# A two-helix minibinder against a plant nucleoid-associated protein

The target is a nucleoid-associated protein from Mesangiospermae.

Target: MQTLFETVKKAQMVVRVEAVRVQQELAAEEFDGYCEGELIKVTLSGNQQPVRTEITEAAMELGAEKVALLVTEAYKDAHQKSIQAVKERMGNLAQSLGMPPGLGDVFKQ
Starting binder: NPPPGSFAGRLALRFARKFARLVAKIARYLLRKRLKENGPSPEEKKELEEAEERFVAELSDELIARA

The two are predicted to dock like this:
């Protein structure tokens, strides 16, 4: 007969194998975020790592304070897109295993 | 890999822990489908919570190592 420990480990291992694969796939994906006017683009990976920041010559003319605000805006846009991709991919995995919706609140904090 | 105390290192750890918590929710669901009809006893609930925290820590470490 299976012990509680063995039951826990089996459930955890099933999900862990698939989750590691999903995380690796997300880490290879890029998400572009833009500020208003698309003067600045920030690119994040699906595991929230910075990839690059691209600033137009027009943005440079606005001064450092404005550029900093626009970079922050572009970052937030890229971050939101990458988080939605994580939620979608993990939601698809959970659904394939029969779990009802409700995963999104982990990333609110 | 960024240094653990750096901004980038703290961001990587924060993401890894949040991702591991998502995975733990799915694992918890699968576990509940396998448990007995009566559900876990109070002692078993404590063991399950401790096992989940170990799992989150171990998976977080694995995700950081693979980054």
């Amino acid at each position: 007969m299976q012990t509680l420990f063995e039951t826990v480990k089996k459930a955890q291992m099933v999900v862990r194998v698939e989750a590691v694969r999903v995380q690796q796939e997300l880490a290879a994906e890029e998400f572009d975020g833009y500020c208003e006017g698309e003067l600045i683009k920030v690119t994040l990976s699906g595991n929230q790592q910075p990839v690059r920041t691209e600033i137009t010559e027009a943005a440079m003319e606005l001064g450092a304070e404005k550029v900093a605000l626009l970079v922050t805006e572009a970052y937030k846009d890229a971050h939101q897109k990458s988080i939605q991709a994580v939620k979608e991919r993990m939601g698809n995995l959970a659904q394939s295993l029969g779990m009802p919706p409700g995963l999104g609140d982990v990333f609110k904090q | 890999n960024p240094p653990p105390g750096s901004f980038a290192g703290r961001l990587a750890l924060r993401f890894a822990r949040k991702f591991a918590r998502l995975v733990a929710k799915i694992a918890r669901y699968l576990l509940r489908k396998r448990l007995k009809e009566n559900g876990p006893s109070p002692e078993e609930k404590k063991e399950l919570e401790e096992a989940e925290e170990r799992f989150v820590a171990e998976l977080s470490d694995e995700l950081i190592a693979r980054a």

Every structure and every verdict on binding here is a prediction computed from a modelled interface, not a measurement.

1. The starting design is our first reference. The first candidate carries three mutations in the binder's helix 1: phenylalanine 15 to glutamine, valine 23 to phenylalanine, and tyrosine 29 to lysine. In the reference, Phe15 packs against the target's Asn47, Gln48, Val86 and Phe107. Val23 sits on the target's Val15 and Ala19. Tyr29 lies over the target's Gly98, Met99 and Pro100, and its side chain hydrogen-bonds to the backbone of Gly98. The candidate is predicted to bind far worse, and the reference stays. The model finds no placement it trusts, so there are no new contacts to read. Losing two aromatic side chains from the contact surface may contribute, but the three changes cannot be separated.

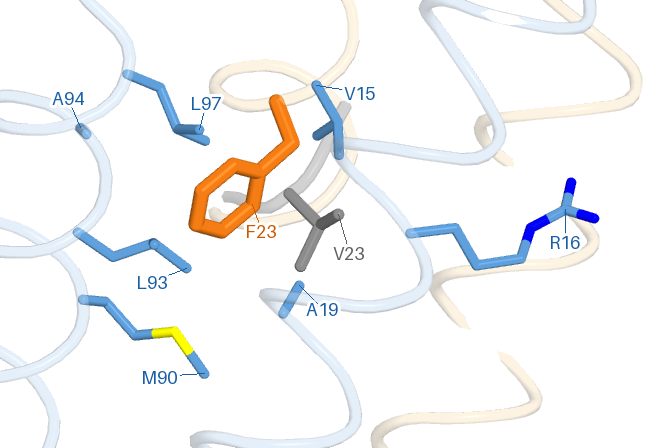
Close-up of valine 23 to phenylalanine, with the old side chain in gray, the new one in orange and target residues including Val15, Ala19 and Met90 in blue. Only one of the repeated predictions is pictured each time, with dashes for its possible hydrogen bonds; a bond that most other predictions lack is treated as absent in the text.

2. Next come lysine 18 to arginine and valine 23 to leucine in helix 1, with glutamate 47 to alanine in helix 2. Lys18 packs on the target's Phe107 and Gln109, and its side chain hydrogen-bonds to the backbone of Gln109. Val23 again covers the target's Val15 and Ala19, while Glu47 rests on the target's Leu4. In silico, this candidate underperforms the reference by a wide margin, and we keep what we had. Again no pose can be relied on. Arginine preserves the positive charge at 18, so charge loss there is not the explanation; the extra bulk at 23 is one possibility.

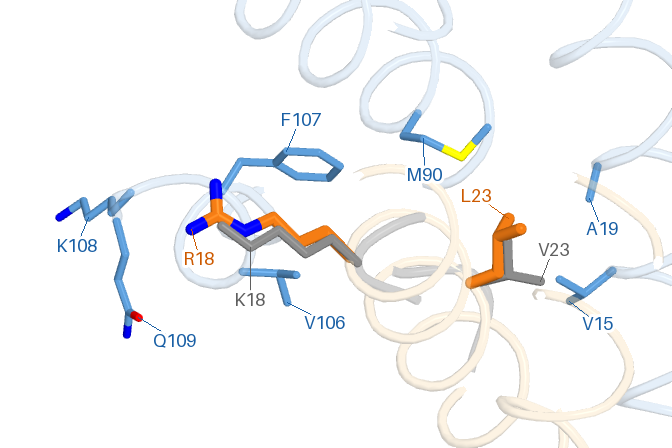
Close-up of valine 23 to leucine and lysine 18 to arginine, with the target's Val15, Ala19, Phe107 and Gln109.

3. This candidate has tyrosine 29 to threonine in helix 1 and glutamate 62 to tryptophan in helix 2. We have met Tyr29 on the target's Gly98, Met99 and Pro100. Glu62 forms a salt bridge with the target's Arg16. The calculation strongly disfavors the pair, so the reference is unchanged. No dependable interface emerges. Threonine has no aromatic ring and tryptophan has no negative charge to offer Arg16, so either loss could plausibly hurt.

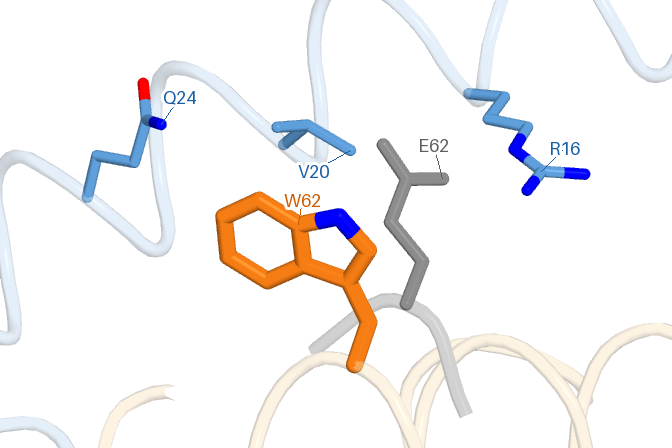
Close-up of glutamate 62 to tryptophan, laid onto the earlier design's pose, with the target's Arg16, Val20 and Gln24.

4. Two helix 1 mutations follow: alanine 12 to leucine and valine 23 to alanine. Ala12 makes only marginal contact with the target's Gln49, and Val23 packs on the target's Val15 and Ala19. The candidate is predicted to improve binding, and it becomes the new reference. Leu12 now packs on Gln49. Ala23 touches the target's Val15, Ala19 and Met90 only lightly, yet its neighbors gain: Phe19 reaches the target's Val22, and Ile26 its Leu93. Lys18 gives up its hydrogen bond to Gln109. A smaller residue at 23 may let the helix sit more comfortably, though the larger residue at 12 could equally be responsible.

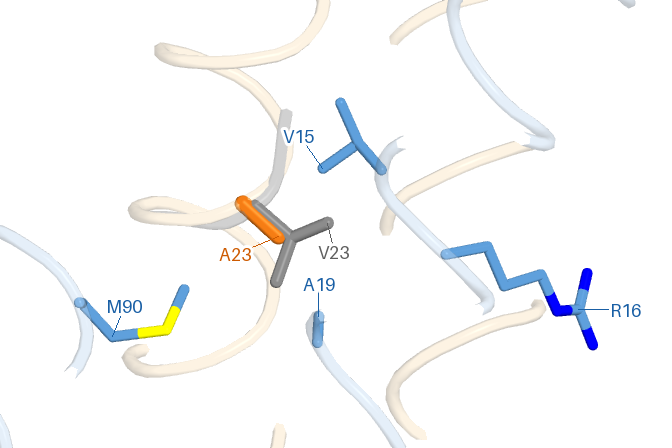
Close-up of valine 23 to alanine, with the target's Val15, Arg16, Ala19 and Met90.

5. On that new reference we place asparagine 1 to serine, in the loop before helix 1, plus leucine 22 to glutamine and leucine 31 to valine within the helix. Residue 1 has no steady contact with the target. Leu22 packs on the target's Met90, Leu103, Val106 and Phe107, and Leu31 on its Thr7 and Val8. This candidate outperforms the reference in silico and takes its place. Gln22 gives up Leu103 but keeps the other three, and its side chain hydrogen-bonds to the backbone of the target's Gly104 and Val106. Val31 keeps only Val8. The likeliest contributor is the polar side chain at 22, which can satisfy exposed backbone where leucine cannot, but the trio was tested together.

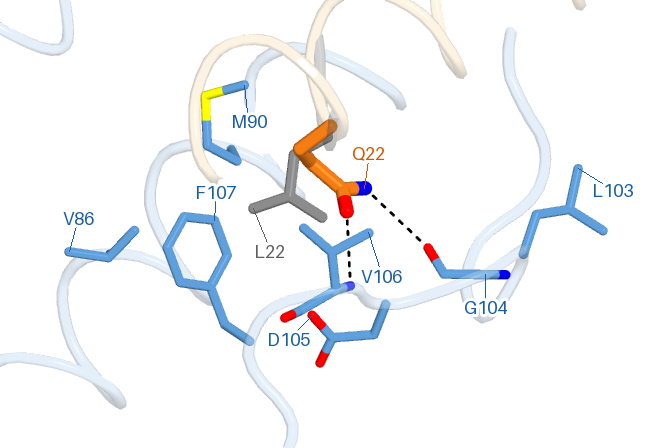
Close-up of leucine 22 to glutamine, with the target's Met90, Leu103, Gly104, Val106 and Phe107.

6. Now alanine 23 goes back to valine, and glutamate 44, in helix 2, to threonine. Ala23 grazes the target's Val15, Ala19 and Met90; Glu44 packs on the target's Leu4. The result is predicted to bind worse, so the reference holds. Val23 does pack more fully on its three neighbors, but Thr44 loosens its hold on Leu4, Phe19 loses the target's Phe107, and Ala51 loses a backbone hydrogen bond to the target's Gln12. More contact at 23 seems not to repay what is lost elsewhere.

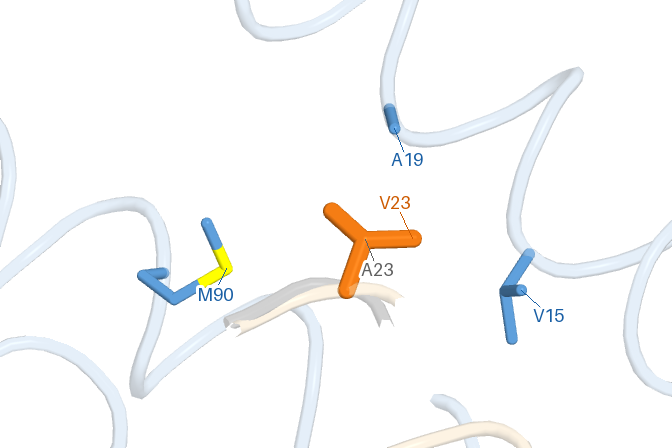
Close-up of alanine 23 to valine, with the target's Val15, Ala19 and Met90.

7. Helix 2 takes both mutations here: phenylalanine 55 to isoleucine and leucine 59 to asparagine. Phe55 packs on the target's Gln12 and Arg16, while Leu59 lightly meets Arg16, Ala19 and Val20. Binding is predicted to be far worse, and the reference remains. Ile55 shifts to the target's Lys9 and Gln12, leaving Arg16 to Asn59. Across the interface, Phe19 loses the target's Val86 and Lys25 its Val106. The loss of the aromatic ring at 55 is a reasonable suspect, with the polar swap at 59 not excluded.

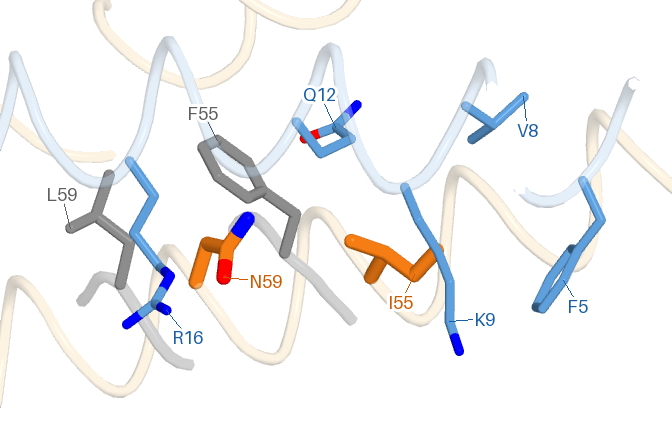
Close-up of phenylalanine 55 to isoleucine and leucine 59 to asparagine, the old binder laid onto the new pose, with the target's Lys9, Gln12 and Arg16.

8. Back in helix 1, we have leucine 13 to arginine and lysine 25 to proline. Leu13 has no steady target contact; Lys25 packs on the target's Val106. The calculation rates this candidate about level with the reference, which is therefore kept. Pro25 makes only slight contact with the target's Met99. Phe15 loses Val86 and Phe107 but gains Gln23, and Lys18 also lets go of Phe107. Proline usually disturbs a helix, so a draw is surprising, and the contacts do not explain it.

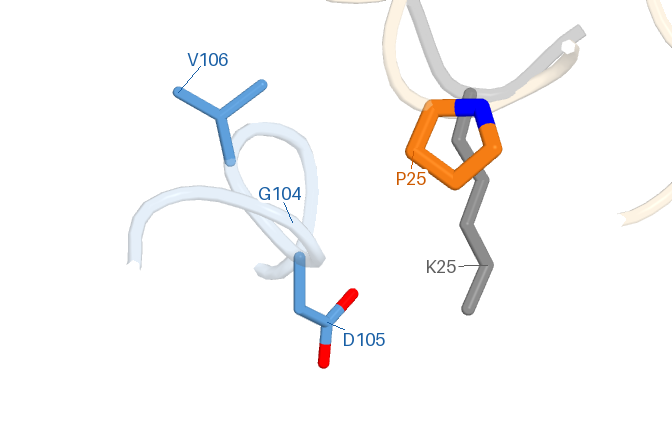
Close-up of lysine 25 to proline, with the target's Gly104, Asp105 and Val106.

9. This one combines alanine 23 to valine with two helix 2 mutations, leucine 48 to glutamine and phenylalanine 55 to arginine. Ala23 has its light contacts, Leu48 packs on the target's Leu4, and Phe55 covers the target's Gln12 and Arg16. It is predicted to impair binding severely; the reference stands. The model offers no trustworthy pose. A positive charge at 55 would probably be unwelcome beside the target's own Arg16, though the other two changes may share the blame.

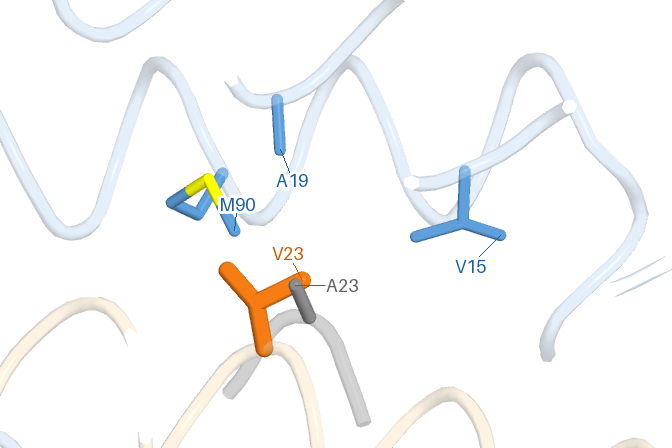
Close-up of alanine 23 to valine, laid onto the earlier design's pose, with the target's Val15, Ala19 and Met90.

10. Here leucine 12 becomes lysine and alanine 23 becomes valine. Leu12 packs on the target's Gln49, and Ala23 brushes Val15, Ala19 and Met90. The candidate is disfavored by the calculation, and the reference carries on. Lys12 barely reaches Gln49. Val23 packs on its three neighbors, but Gln22 loses the target's Val106 and Phe107, and Lys25 loses Val106 too. As before, fuller packing at 23 accompanies losses nearby.

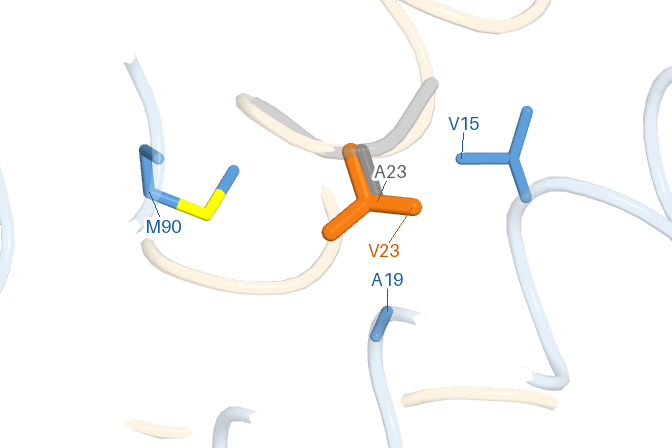
Close-up of alanine 23 to valine, with the target's Val15, Ala19 and Met90.

11. Three helix 1 mutations come together: arginine 21 to tyrosine, alanine 23 to leucine, and valine 31 to methionine. Arg21 packs on the target's Val106, Ala23 makes its usual light contacts, and Val31 packs on the target's Val8. Predicted binding drops sharply, leaving the reference in place. Tyr21 finds no steady partner, Leu23 turns to the target's Ala11, and Met31 to its Leu4. Gln22 loses Phe107 and Lys25 loses Val106. Added bulk along this face may shift the helix, but no single mutation can be singled out.

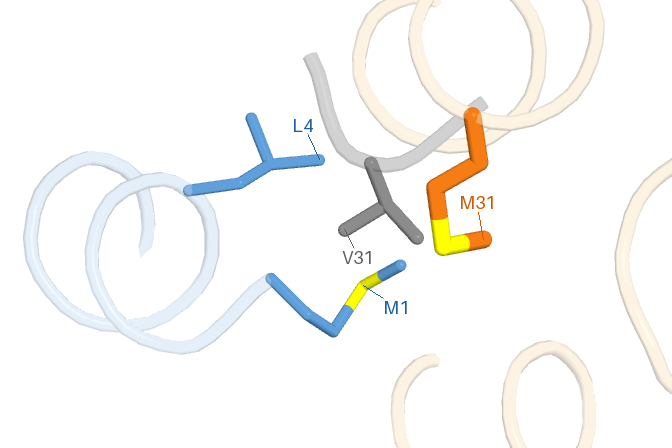
Close-up of valine 31 to methionine, the old binder laid onto the new pose, with the target's Met1 and Leu4.

12. The next set is leucine 12 to lysine, glutamine 22 to methionine, and, in helix 2, glutamate 52 to glutamine. Leu12 packs on the target's Gln49. Gln22 packs on Met90, Val106 and Phe107 and bonds to the backbone of Gly104 and Val106. Glu52 hardly meets the target's Gln12. In silico the candidate underperforms the reference, which we retain. Met22 packs on the target's Val86, Met90 and Phe107 but makes neither hydrogen bond, as expected of a nonpolar side chain. Lys12 has little hold on Gln49, and residue 52 is essentially unchanged.

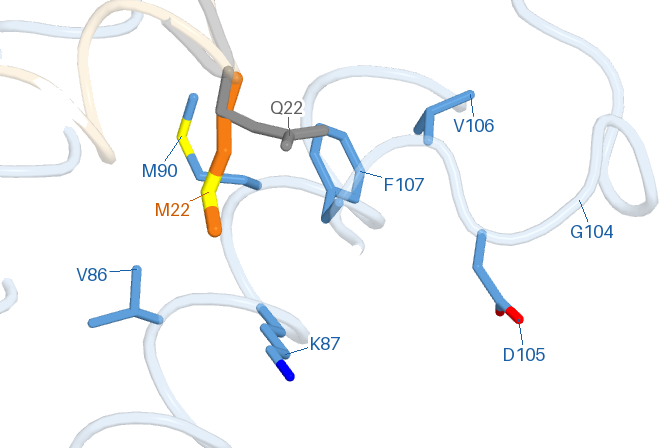
Close-up of glutamine 22 to methionine, with the target's Met90, Gly104, Val106 and Phe107.

13. Two aromatic residues arrive: glutamate 44 to tryptophan in helix 2 and alanine 67 to tyrosine at the chain's end. Glu44 packs on the target's Leu4, and Ala67 only just meets its Asn47. The prediction is worse binding, and the reference does not move. Yet Trp44 packs on both Met1 and Leu4 of the target, and Tyr67 on its Gln23 and Gln24. The contacts grow while the verdict falls, so they do not explain it.

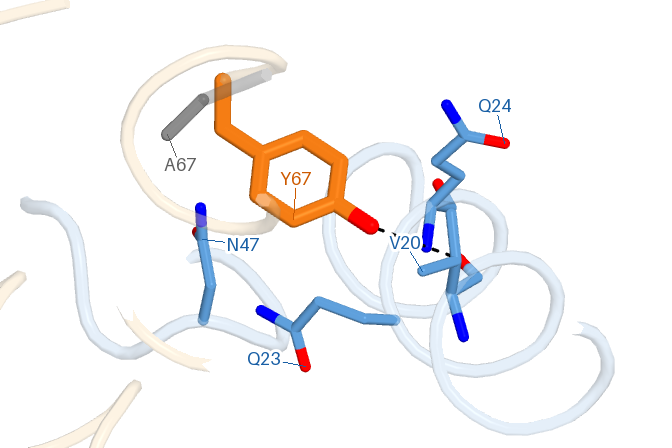
Close-up of alanine 67 to tyrosine, with the target's Val20, Gln23, Gln24 and Asn47.

14. Lysine 25 to isoleucine joins glutamate 44 to isoleucine and glutamate 52 to glutamine. Lys25 packs on the target's Val106, Glu44 on its Leu4, and Glu52 scarcely meets Gln12. The candidate is predicted to bind far worse than the reference, which survives. No reliable pose is available. All three mutations remove charge from the binder, which may matter, but the cause cannot be assigned.

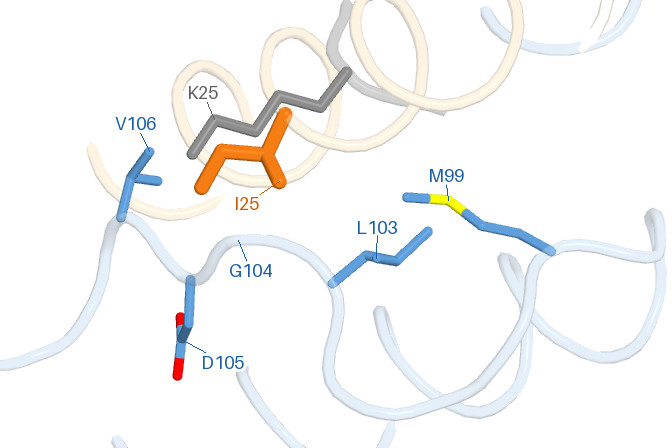
Close-up of lysine 25 to isoleucine, laid onto the earlier design's pose, with the target's Met99, Leu103 and Val106.

15. We turn to leucine 12 to glycine, phenylalanine 19 to leucine, and glutamate 44 to arginine. Leu12 packs on the target's Gln49 and Glu44 on its Leu4. Phe19 is a hub, packing on the target's Ala19, Val22, Gln23, Val86, Met90 and Phe107. Binding is predicted to be impaired, and the reference is kept. Leu19 retains only Gln23, Met90 and Phe107, probably because it is smaller than phenylalanine. Gly12 barely meets Gln49, while Arg44 still packs on Leu4.

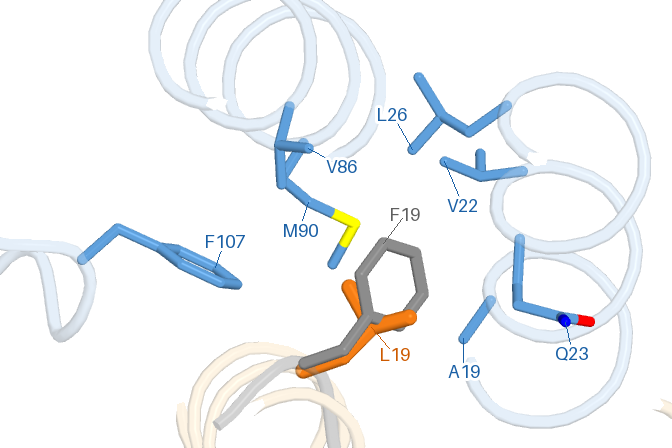
Close-up of phenylalanine 19 to leucine, with the target's Ala19, Val22, Val86, Met90 and Phe107.

16. This pair is isoleucine 26 to threonine and tyrosine 29 to isoleucine, both in helix 1. Ile26 packs on the target's Val15, Leu93, Ala94 and Met99; Tyr29 keeps its packing and hydrogen bond around Gly98. The calculation disfavors the candidate heavily, and the reference stays put. No confident interface is recovered. Threonine is smaller and more polar than isoleucine in a greasy setting, and isoleucine at 29 cannot make tyrosine's hydrogen bond, so both may count.

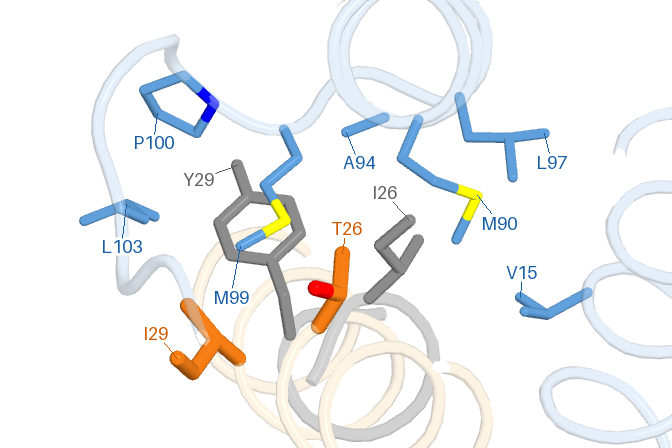
Close-up of isoleucine 26 to threonine and tyrosine 29 to isoleucine, laid onto the earlier design's pose, with the target's Val15, Ala94, Met99 and Pro100.

17. Finally, alanine 27 to proline in helix 1 meets glutamate 62 to aspartate in helix 2. Ala27 packs on the target's Gln12 and Val15. Glu62 pairs with the target's Arg16 and also packs on Val20. Predicted binding is far worse, so the reference is not replaced. The model again yields no pose to trust. Proline may disrupt the helix here, although it was tolerated at 25; aspartate keeps the charge but is shorter, so its part is uncertain.

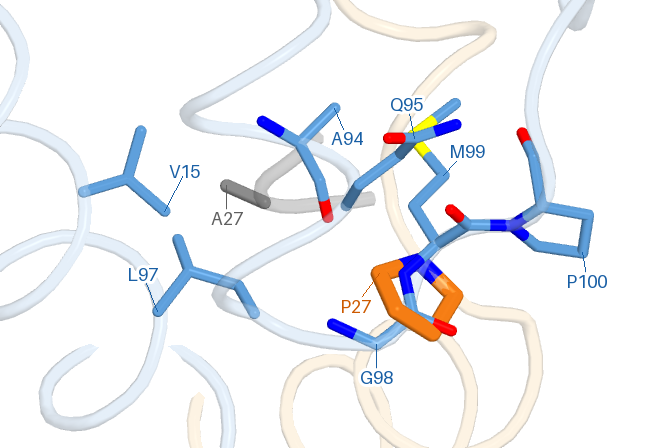
Close-up of alanine 27 to proline, laid onto the earlier design's pose, with the target's Val15, Ala94, Gly98 and Met99.

The best design is therefore the fifth candidate, which carries leucine 12, alanine 23, serine 1, glutamine 22 and valine 31. It is predicted to bind far better than the starting design.

Final binder: SPPPGSFAGRLLLRFARKFARQAAKIARYLVRKRLKENGPSPEEKKELEEAEERFVAELSDELIARA

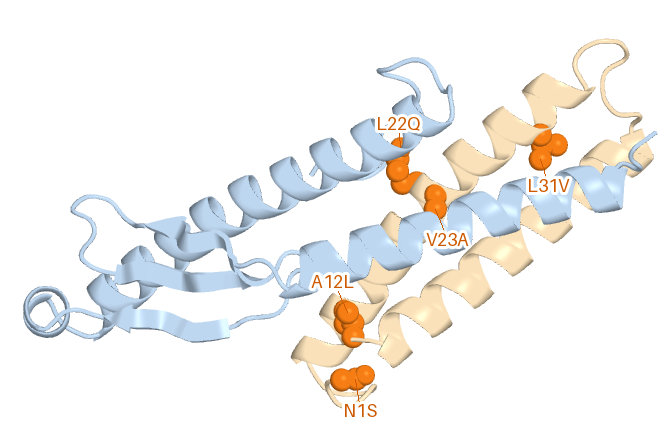
The whole final complex, with the target in pale blue, the binder in pale orange, and the side chains that differ from the start as orange spheres.

What does this target want from a binder? The predictions favor a first helix with a greasy, partly aromatic face. Phe15, Phe19 and Ile26 cover the target's nonpolar patches, and every replacement tried there sits in a losing candidate. Tyr29 pairs an aromatic ring with a hydrogen bond at Gly98; lysine, threonine and isoleucine all appear in heavy losses. Position 22 seems to suit a polar side chain that can reach the backbone of Gly104 and Val106. Position 23 seems to suit alanine: valine, leucine and phenylalanine never accompany a gain, even when they add contacts. At 12, leucine is favored over lysine or glycine.

On the second helix, Phe55 covers the target's Gln12 and Arg16, while Glu58 and Glu62 offer negative charge to Arg16. The predictions favor keeping an aromatic residue at 55 and glutamate at 62. At 44, glutamate outlasts four replacements, for reasons the contacts leave open.

What to avoid, then, is bulk at 23, loss of the ring at 29 or 55, and trust in contact gains alone. Most of these mutations traveled in company, so each lesson is a lead to test singly, not a settled rule.